# Mutating an antibody Fv against YtcD

The target is YtcD, a putative bacterial HTH-type transcriptional regulator: MVRFAVSNENSHPSVTEIFEQCVGCKWTLHVLSQIRQGVKRPGQLERTADGLTTKVLNERLVKLVRFGITEKNSFPEVPPRVEYSLTPFGLRFVEILDQVSQLQEEFDREATPTN

The starting binder is an antibody Fv: VH: QVQLPESGPRLVKPSETLSLTCSVSGETDPKDVNYWTWIRQHPGKGLEWIGNIDDEGGTDYSPSLKTRLTISIDTSKNQFYLRLNSATAADTAVYYCARFKISPPKKKRPLYAIDVWGQGTTVTVSS VL: DIVMTQSPLSLPVTPGEPASISCRSSQSLLDILGENLLDWYLQKPGQSPQLLIYLAKNRFSGVPDRFSGSGSGTYFTLKISRVEAEDVGVYYCMQHLGLPYTFGQGTKVEIK

Predicted complex (target, then binder):
């Protein structure tokens, strides 16, 4: 049974599509890791990584908000204060990514040469 | 070398506000990300993280204290502050200010830890 | 909250001998970048805590090479290859994978 695509493009991407976009983009995992740990401001995030430009950082932040992984909070100060934090979906997403690192360490341990 | 002396009243009555000041002295690297941190140590027990504030006023609070807790900073005085409303005997502890520092990598993993602690100040909440 | 459990809670030692302290977390501390977000602190008698080891295995500046950290995921070890009298105090592990940051209950190391 084949279902036709919905003509309305308001549907959200699947979790699998979101995962593919995060894994495939440089710096996305770094930014997400830092936000998980409480680094909330763009200027601070930029300082946590050598070679992360303002332009790339902003592109990653926009994507993470669009995917519902993070939320952006703007505060009416002078100059305006902007903070990013994980949504409940984002926290679960990061927990899955943590398991990838665990699997990588298991793989590396099993691949250790024997004498 | 950064130093973080704490100051404030040592005795606080129940239901009143516990207020402490941490004075930051010494040079800091503007490339580092610093979280100015409050940690407390209950009598005969271990350490409990209270909260952080960054140089721009962004805060994170322990969920257990969040409803009573305010952390603020005055960069012109190089000071950050702890305010804990509605104090109870359970708030009796040694209070430390500390610096959680993130240094950008050059070719090794960055420093990402509490690298400086204050001397600690004992606060007793008692009638 | 991530619960950190240290063992032993009390560790009497003889100077010159090795010592080992373990720390277990209620969930993995290995983050998405492959770093273990666990640090070790020493609180000497009458003093504030001081950093020994950060990110599970890296000695902080000025920390003697007799101190080493190891482990990954949920189980971590701090080792002192030859204990000296100045090493007495309470050792704490701390996680900063997520908020709130949490500490182990401490391991008191003392000369027997």
């Amino acid at each position: 049974m084949v279902r036709f695509a919905v003509s309305n493009e308001n549907s959200h991407p699947s979790v699998t599509e979101i995962f593919e976009q995060c894994v495939g983009c440089k710096w996305t995992l770094h930014v997400l890791s830092q936000i998980r740990q409480g680094v909330k401001r763009p200027g601070q995030l930029e300082r946590t990584a050598d070679g992360l430009t303002t332009k790339v950082l902003n592109e990653r932040l926009v994507k993470l908000v669009r995917f519902g992984i993070t939320e952006k909070n703007s505060f009416p100060e002078v100059p305006p204060r902007v903070e990013y934090s994980l949504t409940p979906f984002g926290l679960r997403f990061v927990e899955i990514l943590d398991q990838v690192s665990q699997l990588q360490e298991e793989f590396d341990r099993e691949a250790t040469p024997t004498n | 070398q950064v130093q973080l002396p704490e100051s404030g009243p040592r005795l606080v009555k129940p239901s009143e506000t516990l207020s402490l000041t941490c004075s930051v002295s010494g040079e800091t690297d503007p490339k580092d990300v610093n979280y100015w941190t409050w940690i407390r140590q209950h009598p005969g027990k271990g350490l409990e993280w209270i909260g952080n504030i960054d140089d721009e006023g962004g805060t994170d609070y322990s969920p257990s204290l969040k409803t009573r807790l305010t952390i603020s900073i005055d960069t012109s005085k190089n000071q950050f502050y702890l305010r804990l409303n509605s104090a109870t005997a359970a708030d009796t502890a040694v209070y430390y200010c500390a610096r959680f520092k993130i240094s950008p990598p050059k070719k090794k993993r960055p420093l990402y830890a509490i690298d400086v602690w204050g001397q600690g100040t004992t606060v007793t909440v008692s009638s | 909250d991530i619960v950190m459990t240290q063992s032993p809670l009390s560790l009497p030692v003889t100077p010159g001998e090795p010592a080992s302290i373990s720390c277990r977390s209620s969930q993995s501390l290995l983050d998405i970048l492959g770093e273990n977000l666990l640090d070790w602190y020493l609180q000497k008698p009458g003093q504030s805590p001081q950093l020994l080891i950060y990110l599970a295995k890296n000695r902080f500046s000025g920390v003697p090479d007799r101190f080493s950290g190891s482990g990954s995921g949920t189980y971590f070890t701090l080792k002192i290859s030859r204990v000296e009298a100045e090493d007495v105090g309470v050792y704490y592990c701390m996680q900063h994978l997520g908020l709130p940051y949490t500490f182990g209950q401490g391991t008191k190391v003392e000369i027997k």

Numbering runs sequentially along each chain, without an antibody numbering scheme. Binder residues are marked VH or VL.

The site spans helices and loops. In the starting design, VH meets a largely polar stretch of the target that includes Q37, V39, K40, R41, Q44 and R47. VL, chiefly through CDR-L1, lies against target helix residues from L29 to Q37 and from L97 to E105. All structures and binding effects described here are computed, and none has been measured.

## VH Y112R

Problem: How does VH Y112R, in CDR-H3, compare with the starting design?

Solution: The mutant ranks far higher and becomes the best design so far. Tyrosine rests against target Q37 and hydrogen-bonds to it. Arginine does the same and also bonds to target Q34, so its long reach and multiple donors probably suit these neighboring amides. Elsewhere, VL D31 gains a hydrogen bond to target Q37, while packing is lost between VH Y35 and target V39 and between VH D54 and target R41.

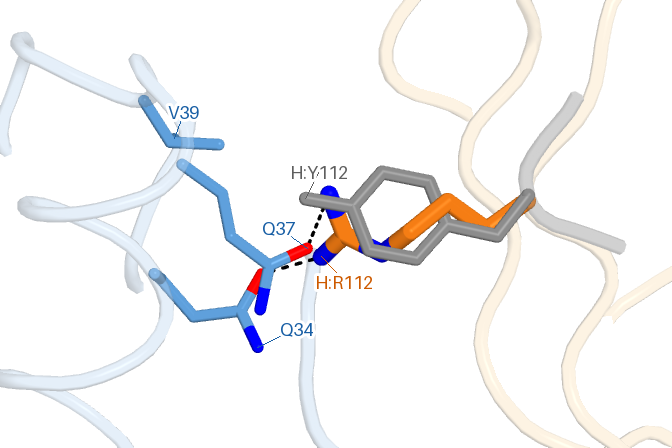
VH Y112R is shown with the old side chain in gray, the new one in orange, and target Q34, Q37 and V39 in blue. Here and below, any dashes link polar atoms that lie close in one sampled model; the text counts only contacts that most of the models share.

## VH R112I

Problem: What happens when VH R112I puts a branched hydrocarbon at the same position?

Solution: Predicted binding is far weaker, so arginine stays. Isoleucine cannot hydrogen-bond through its side chain and only grazes target Q37. VL D31 also loses its bond to that glutamine. New bonds from VH Y35 to the target G38 backbone and from VL S28 to target Q102 apparently cannot compensate.

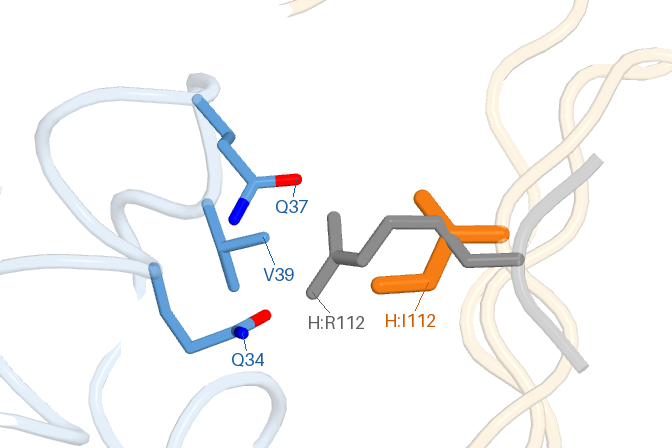
VH R112I is shown with target Q34, Q37 and V39.

## VL L37F

Problem: VL L37F brings an aromatic ring into CDR-L1. Where does it rank?

Solution: It ranks about level with the best design so far and is not kept. Phenylalanine lies against target Q37, as leucine does. The hydrogen bond from VL D31 to target Q37 disappears at no clear cost, which suggests that this bond is not the main benefit of VH R112.

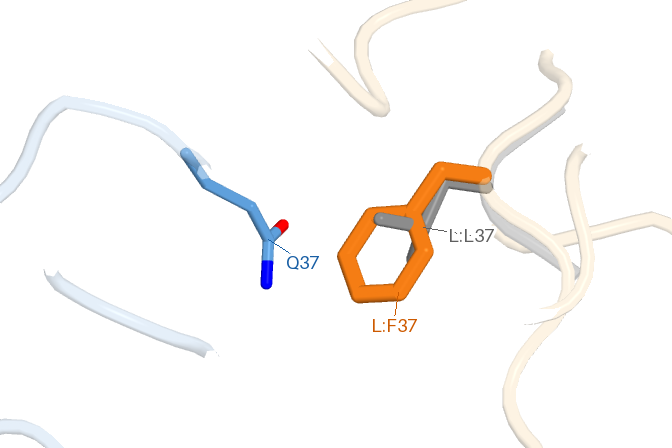
VL L37F appears beside target Q37.

## VH D60Q

Problem: What is the effect of VH D60Q, which trades a CDR-H2 acid for an amide?

Solution: The mutation is predicted to diminish binding and is dropped. Aspartate forms a salt bridge with target K40. Glutamine instead packs against target G38 and K40 and hydrogen-bonds to the glycine's backbone, while VH D54 gains packing with target Q44. Pairing with the lysine's charge seems to be worth more than these neutral contacts.

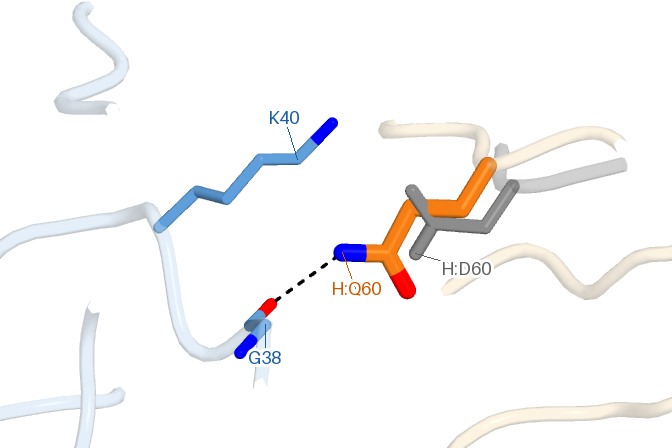
VH D60Q is shown with target G38 and K40.

## VH V33P

Problem: How does the design respond to VH V33P in CDR-H1?

Solution: It ranks far lower, and valine stays. Valine sits against target Q44 and R47. The proline mutant cannot be placed on the target with confidence, so its contacts are unknown. Proline restricts the backbone and removes its amide hydrogen, which might distort the loop, but that is conjecture.

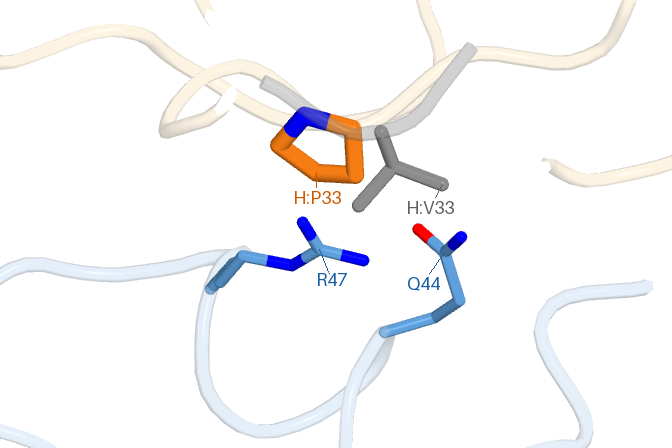
VH V33P appears with target Q44 and R47.

## VH Y35L

Problem: VH Y35L replaces a CDR-H1 aromatic residue with an aliphatic one. What follows?

Solution: Predicted binding is weaker, and the mutant is set aside. Tyrosine hydrogen-bonds to target Q44, whereas leucine merely brushes target Q37 and G38. VH D54 gains packing with target Q44 but loses its salt bridge to target R41. The cost may therefore combine a missing direct bond with a disturbed neighbor.

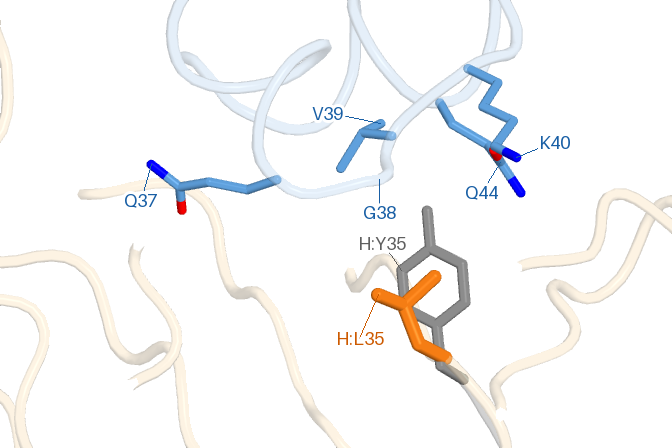
VH Y35L is shown with target Q37, G38, V39, K40 and Q44.

## VH G58T

Problem: What comes of adding a side chain to CDR-H2 with VH G58T?

Solution: The mutant ranks lower, so glycine remains. Glycine has only glancing contact with target R41 and E83. Threonine packs against target K40 and hydrogen-bonds to target E83, but VH D54 loses its salt bridge to target R41, and VH T59 its backbone bond to target K40. Making room for threonine probably shifts the loop at the expense of existing contacts.

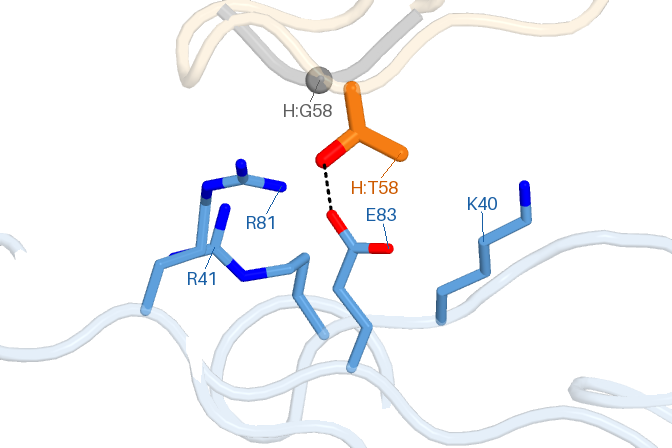
VH G58T appears with target K40, R41, R81 and E83.

## VH T59E

Problem: How does VH T59E, an extra negative charge in CDR-H2, fare?

Solution: Predicted binding is essentially unchanged, and threonine is retained. Both residues hydrogen-bond to target K40 through the binder's backbone. Although this region of the target is rich in basic residues, glutamate gains no salt bridge, which may be why its charge adds nothing.

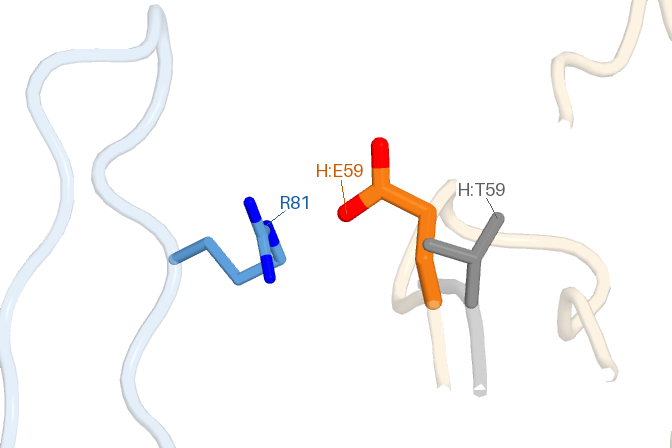
VH T59E is shown with target R81.

## VL S28D

Problem: What does VL S28D do by placing an acid in CDR-L1?

Solution: It is predicted to diminish binding and is not kept. In the best design so far, serine only skims target Q102, while aspartate packs against it and forms a hydrogen bond. The contacts do not explain the decline. The cost of stripping water from a carboxylate, or repulsion from target E105, might contribute.

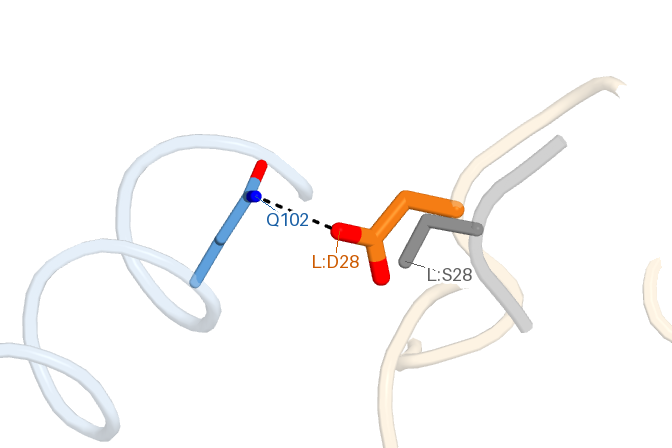
VL S28D appears beside target Q102.

## VL Y101R

Problem: Where does VL Y101R, in CDR-L3, rank?

Solution: It ranks higher and joins VH Y112R in the best design so far. Tyrosine makes no consistent contact with the target, but arginine hydrogen-bonds to the backbone of target Q37. VL S28 also gains a bond to target Q102. A plausible reading is that a flexible donor reaches a backbone carbonyl that tyrosine leaves unused.

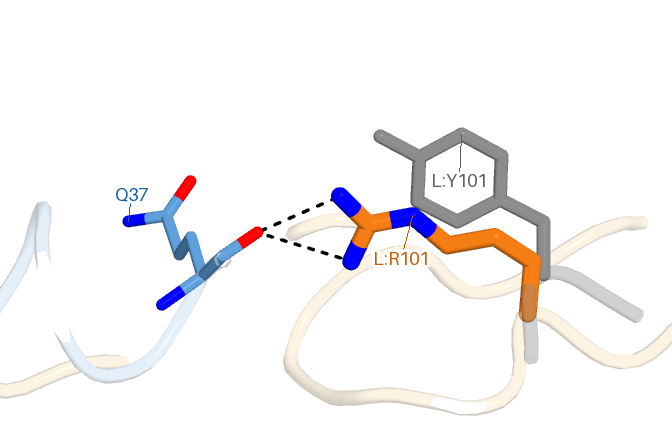
VL Y101R is shown with target Q37.

## VH P104G

Problem: VH P104G exchanges a rigid CDR-H3 residue for a flexible one. What is the result?

Solution: The ranking hardly moves, and proline stays. Either residue makes only marginal contact with target R47. VH P105 gains packing against that arginine, while VL S28 loses packing against target Q102. The interface does not appear to depend on rigidity here.

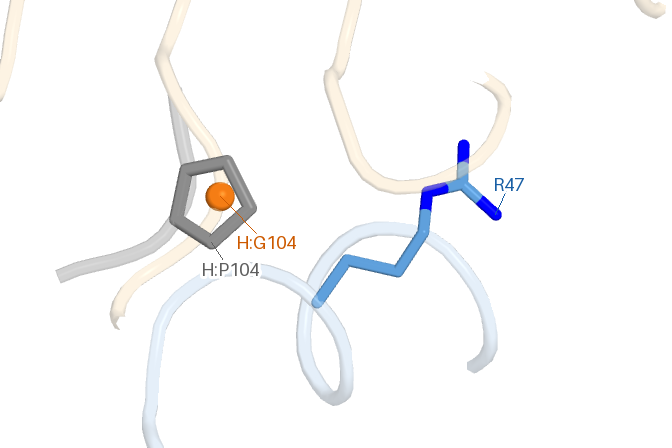
VH P104G appears with target R47.

## VL L37I

Problem: What happens when VL L37I moves the side chain's branch closer to the backbone?

Solution: Predicted binding stays about the same, so leucine is retained. Isoleucine preserves the packing against target Q37. VL I32 picks up contact with target L32, and VL S28 loses its packing with target Q102. Together with the phenylalanine mutant, this suggests that several hydrophobic shapes serve equally well.

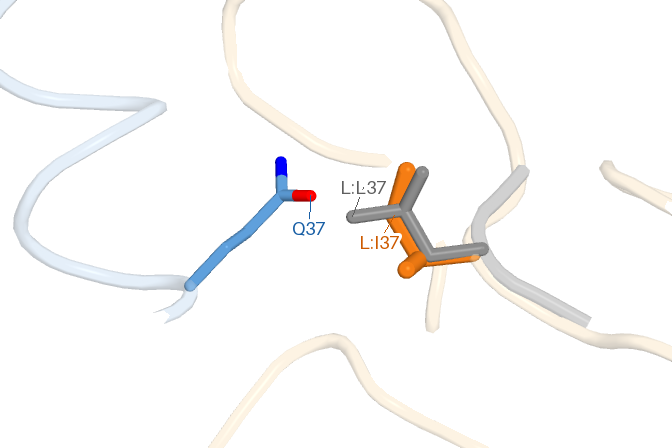
VL L37I is shown beside target Q37.

## VH T59A

Problem: How does trimming a CDR-H2 side chain with VH T59A affect the design?

Solution: The mutant ties, roughly, with the best design so far and is not adopted. Alanine keeps the backbone hydrogen bond to target K40, just as glutamate does. Side-chain identity probably matters little because the main chain makes the contact.

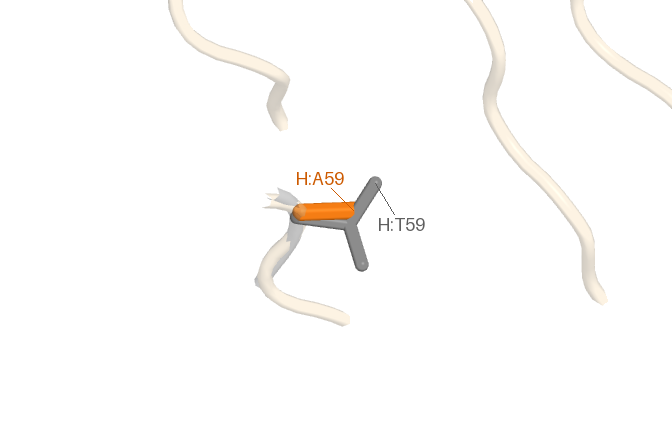
VH T59A is shown with no target residue near enough to be drawn.

## VL L33D

Problem: VL L33D turns a hydrophobic CDR-L1 residue into a charged one. How does it compare?

Solution: It ranks about the same, and leucine stays. Leucine lies against target L29, H30 and S33. Aspartate keeps only the histidine as a partner but adds a hydrogen bond to it. VL S28 and VL L30 also lose their contacts with target Q102. The new polar bond may offset these losses, or the lost contacts may contribute little.

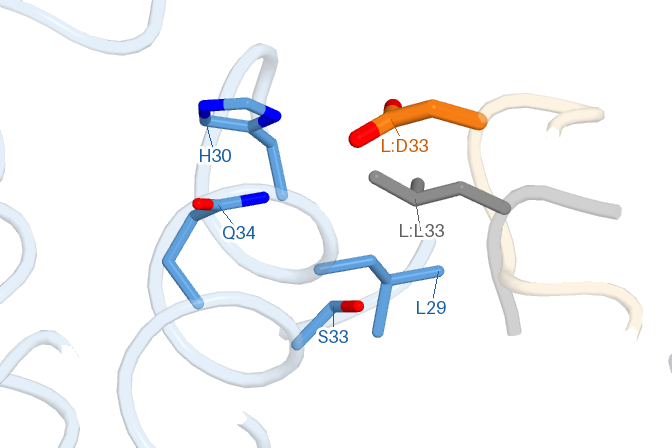
VL L33D appears with target L29, H30, S33 and Q34.

## VH Y35N

Problem: What does VH Y35N do with a short polar side chain in CDR-H1?

Solution: It is predicted to diminish binding sharply and is discarded. Tyrosine's hydrogen bond to target Q44 vanishes, and asparagine finds no lasting contact with the target. VH D54 also loses its bond to that glutamine and packs against it instead. Asparagine can form hydrogen bonds, but it is probably too short to do so here.

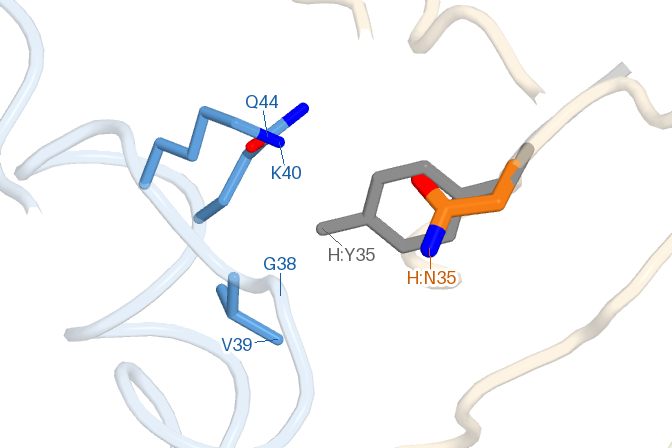
VH Y35N is shown with target G38, V39, K40 and Q44.

## VH Y35M

Problem: How does VH Y35M, with a long and flexible side chain, fare at that position?

Solution: Predicted binding is weaker than for the best design so far, so tyrosine remains. Methionine settles against target G38 and V39 but lacks the bond to target Q44, and VH T59 loses its backbone bond to target K40. Leucine, asparagine and methionine all give up tyrosine's hydrogen bond, suggesting that this position needs both reach and a polar tip.

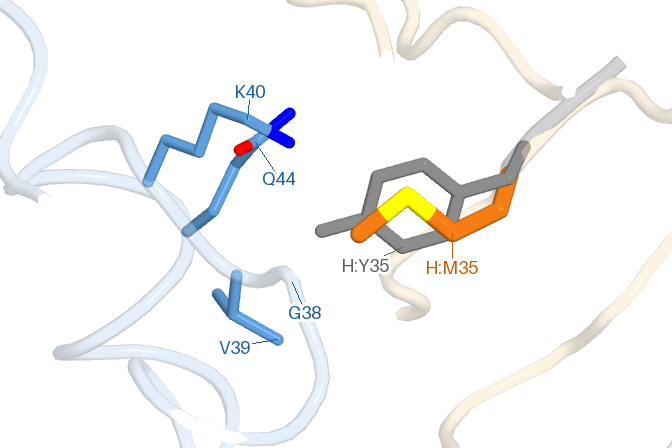
VH Y35M appears with target G38, V39, K40 and Q44.

## VL L99R

Problem: What is the effect of VL L99R in CDR-L3?

Solution: The mutant ranks far lower and is not kept. Leucine lightly brushes target G38, whereas arginine hydrogen-bonds to the target Q37 backbone. VL I32 gains packing with target L32, and VL S28 loses packing with target Q102. These changes do not account for so large a drop. One possibility is crowding of positive charge, since VH R112 and VL R101 already engage target Q37, next to target R36.

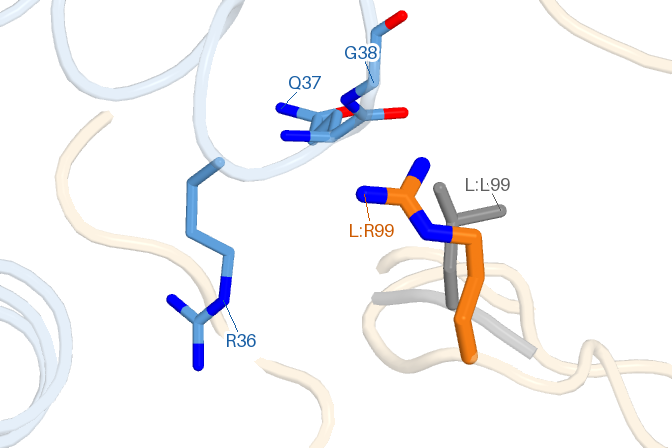
VL L99R is shown with target R36, Q37 and G38.

## The resulting design

The best design overall is VH Y112R/VL Y101R. It ranks far higher than the starting design, and its interface is predicted with moderate confidence.

Its sequence is: VH: QVQLPESGPRLVKPSETLSLTCSVSGETDPKDVNYWTWIRQHPGKGLEWIGNIDDEGGTDYSPSLKTRLTISIDTSKNQFYLRLNSATAADTAVYYCARFKISPPKKKRPLRAIDVWGQGTTVTVSS VL: DIVMTQSPLSLPVTPGEPASISCRSSQSLLDILGENLLDWYLQKPGQSPQLLIYLAKNRFSGVPDRFSGSGSGTYFTLKISRVEAEDVGVYYCMQHLGLPRTFGQGTKVEIK

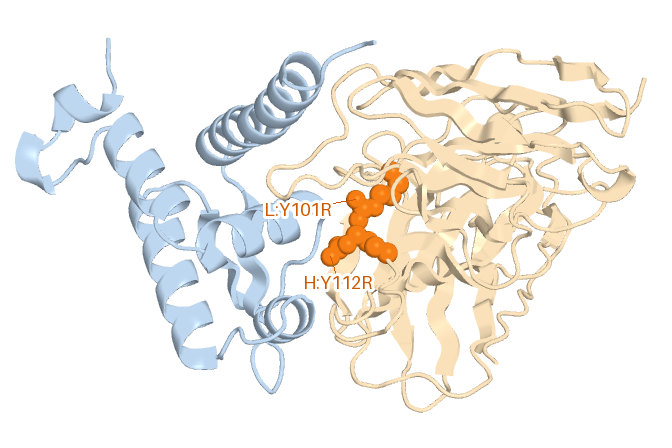
The whole final complex is shown with the target in pale blue, the binder in pale orange, and the side chains of VH Y112R/VL Y101R as orange spheres.

## What this target wants from a binder

The predictions favor long hydrogen-bond donors around target Q34 and Q37. VH R112 engages both glutamines, and VL R101 reaches the backbone of the latter.

Along target K40 to R47, they favor keeping VH V33 for packing, VH Y35 for its bond to target Q44, an acid at VH position 60 for target K40, and glycine at VH position 58. The final model also pairs VH D54 with target Q44, VH E56 with target R41, and VH K106 with target D50. On the helices, VL L30 and VL I32 provide packing and VL D31 provides hydrogen bonds. These additional positions are untested by mutation.

The predictions tolerate the substitutions tried at VH positions 59 and 104 and VL positions 33 and 37. They disfavor isoleucine at VH position 112, proline at VH position 33, threonine at VH position 58, glutamine at VH position 60, and every replacement tried for VH Y35. They also disfavor aspartate at VL position 28 and arginine at VL position 99, although each adds a hydrogen bond. A new contact appears worthwhile only when weighed against the charges around it and the contacts it displaces.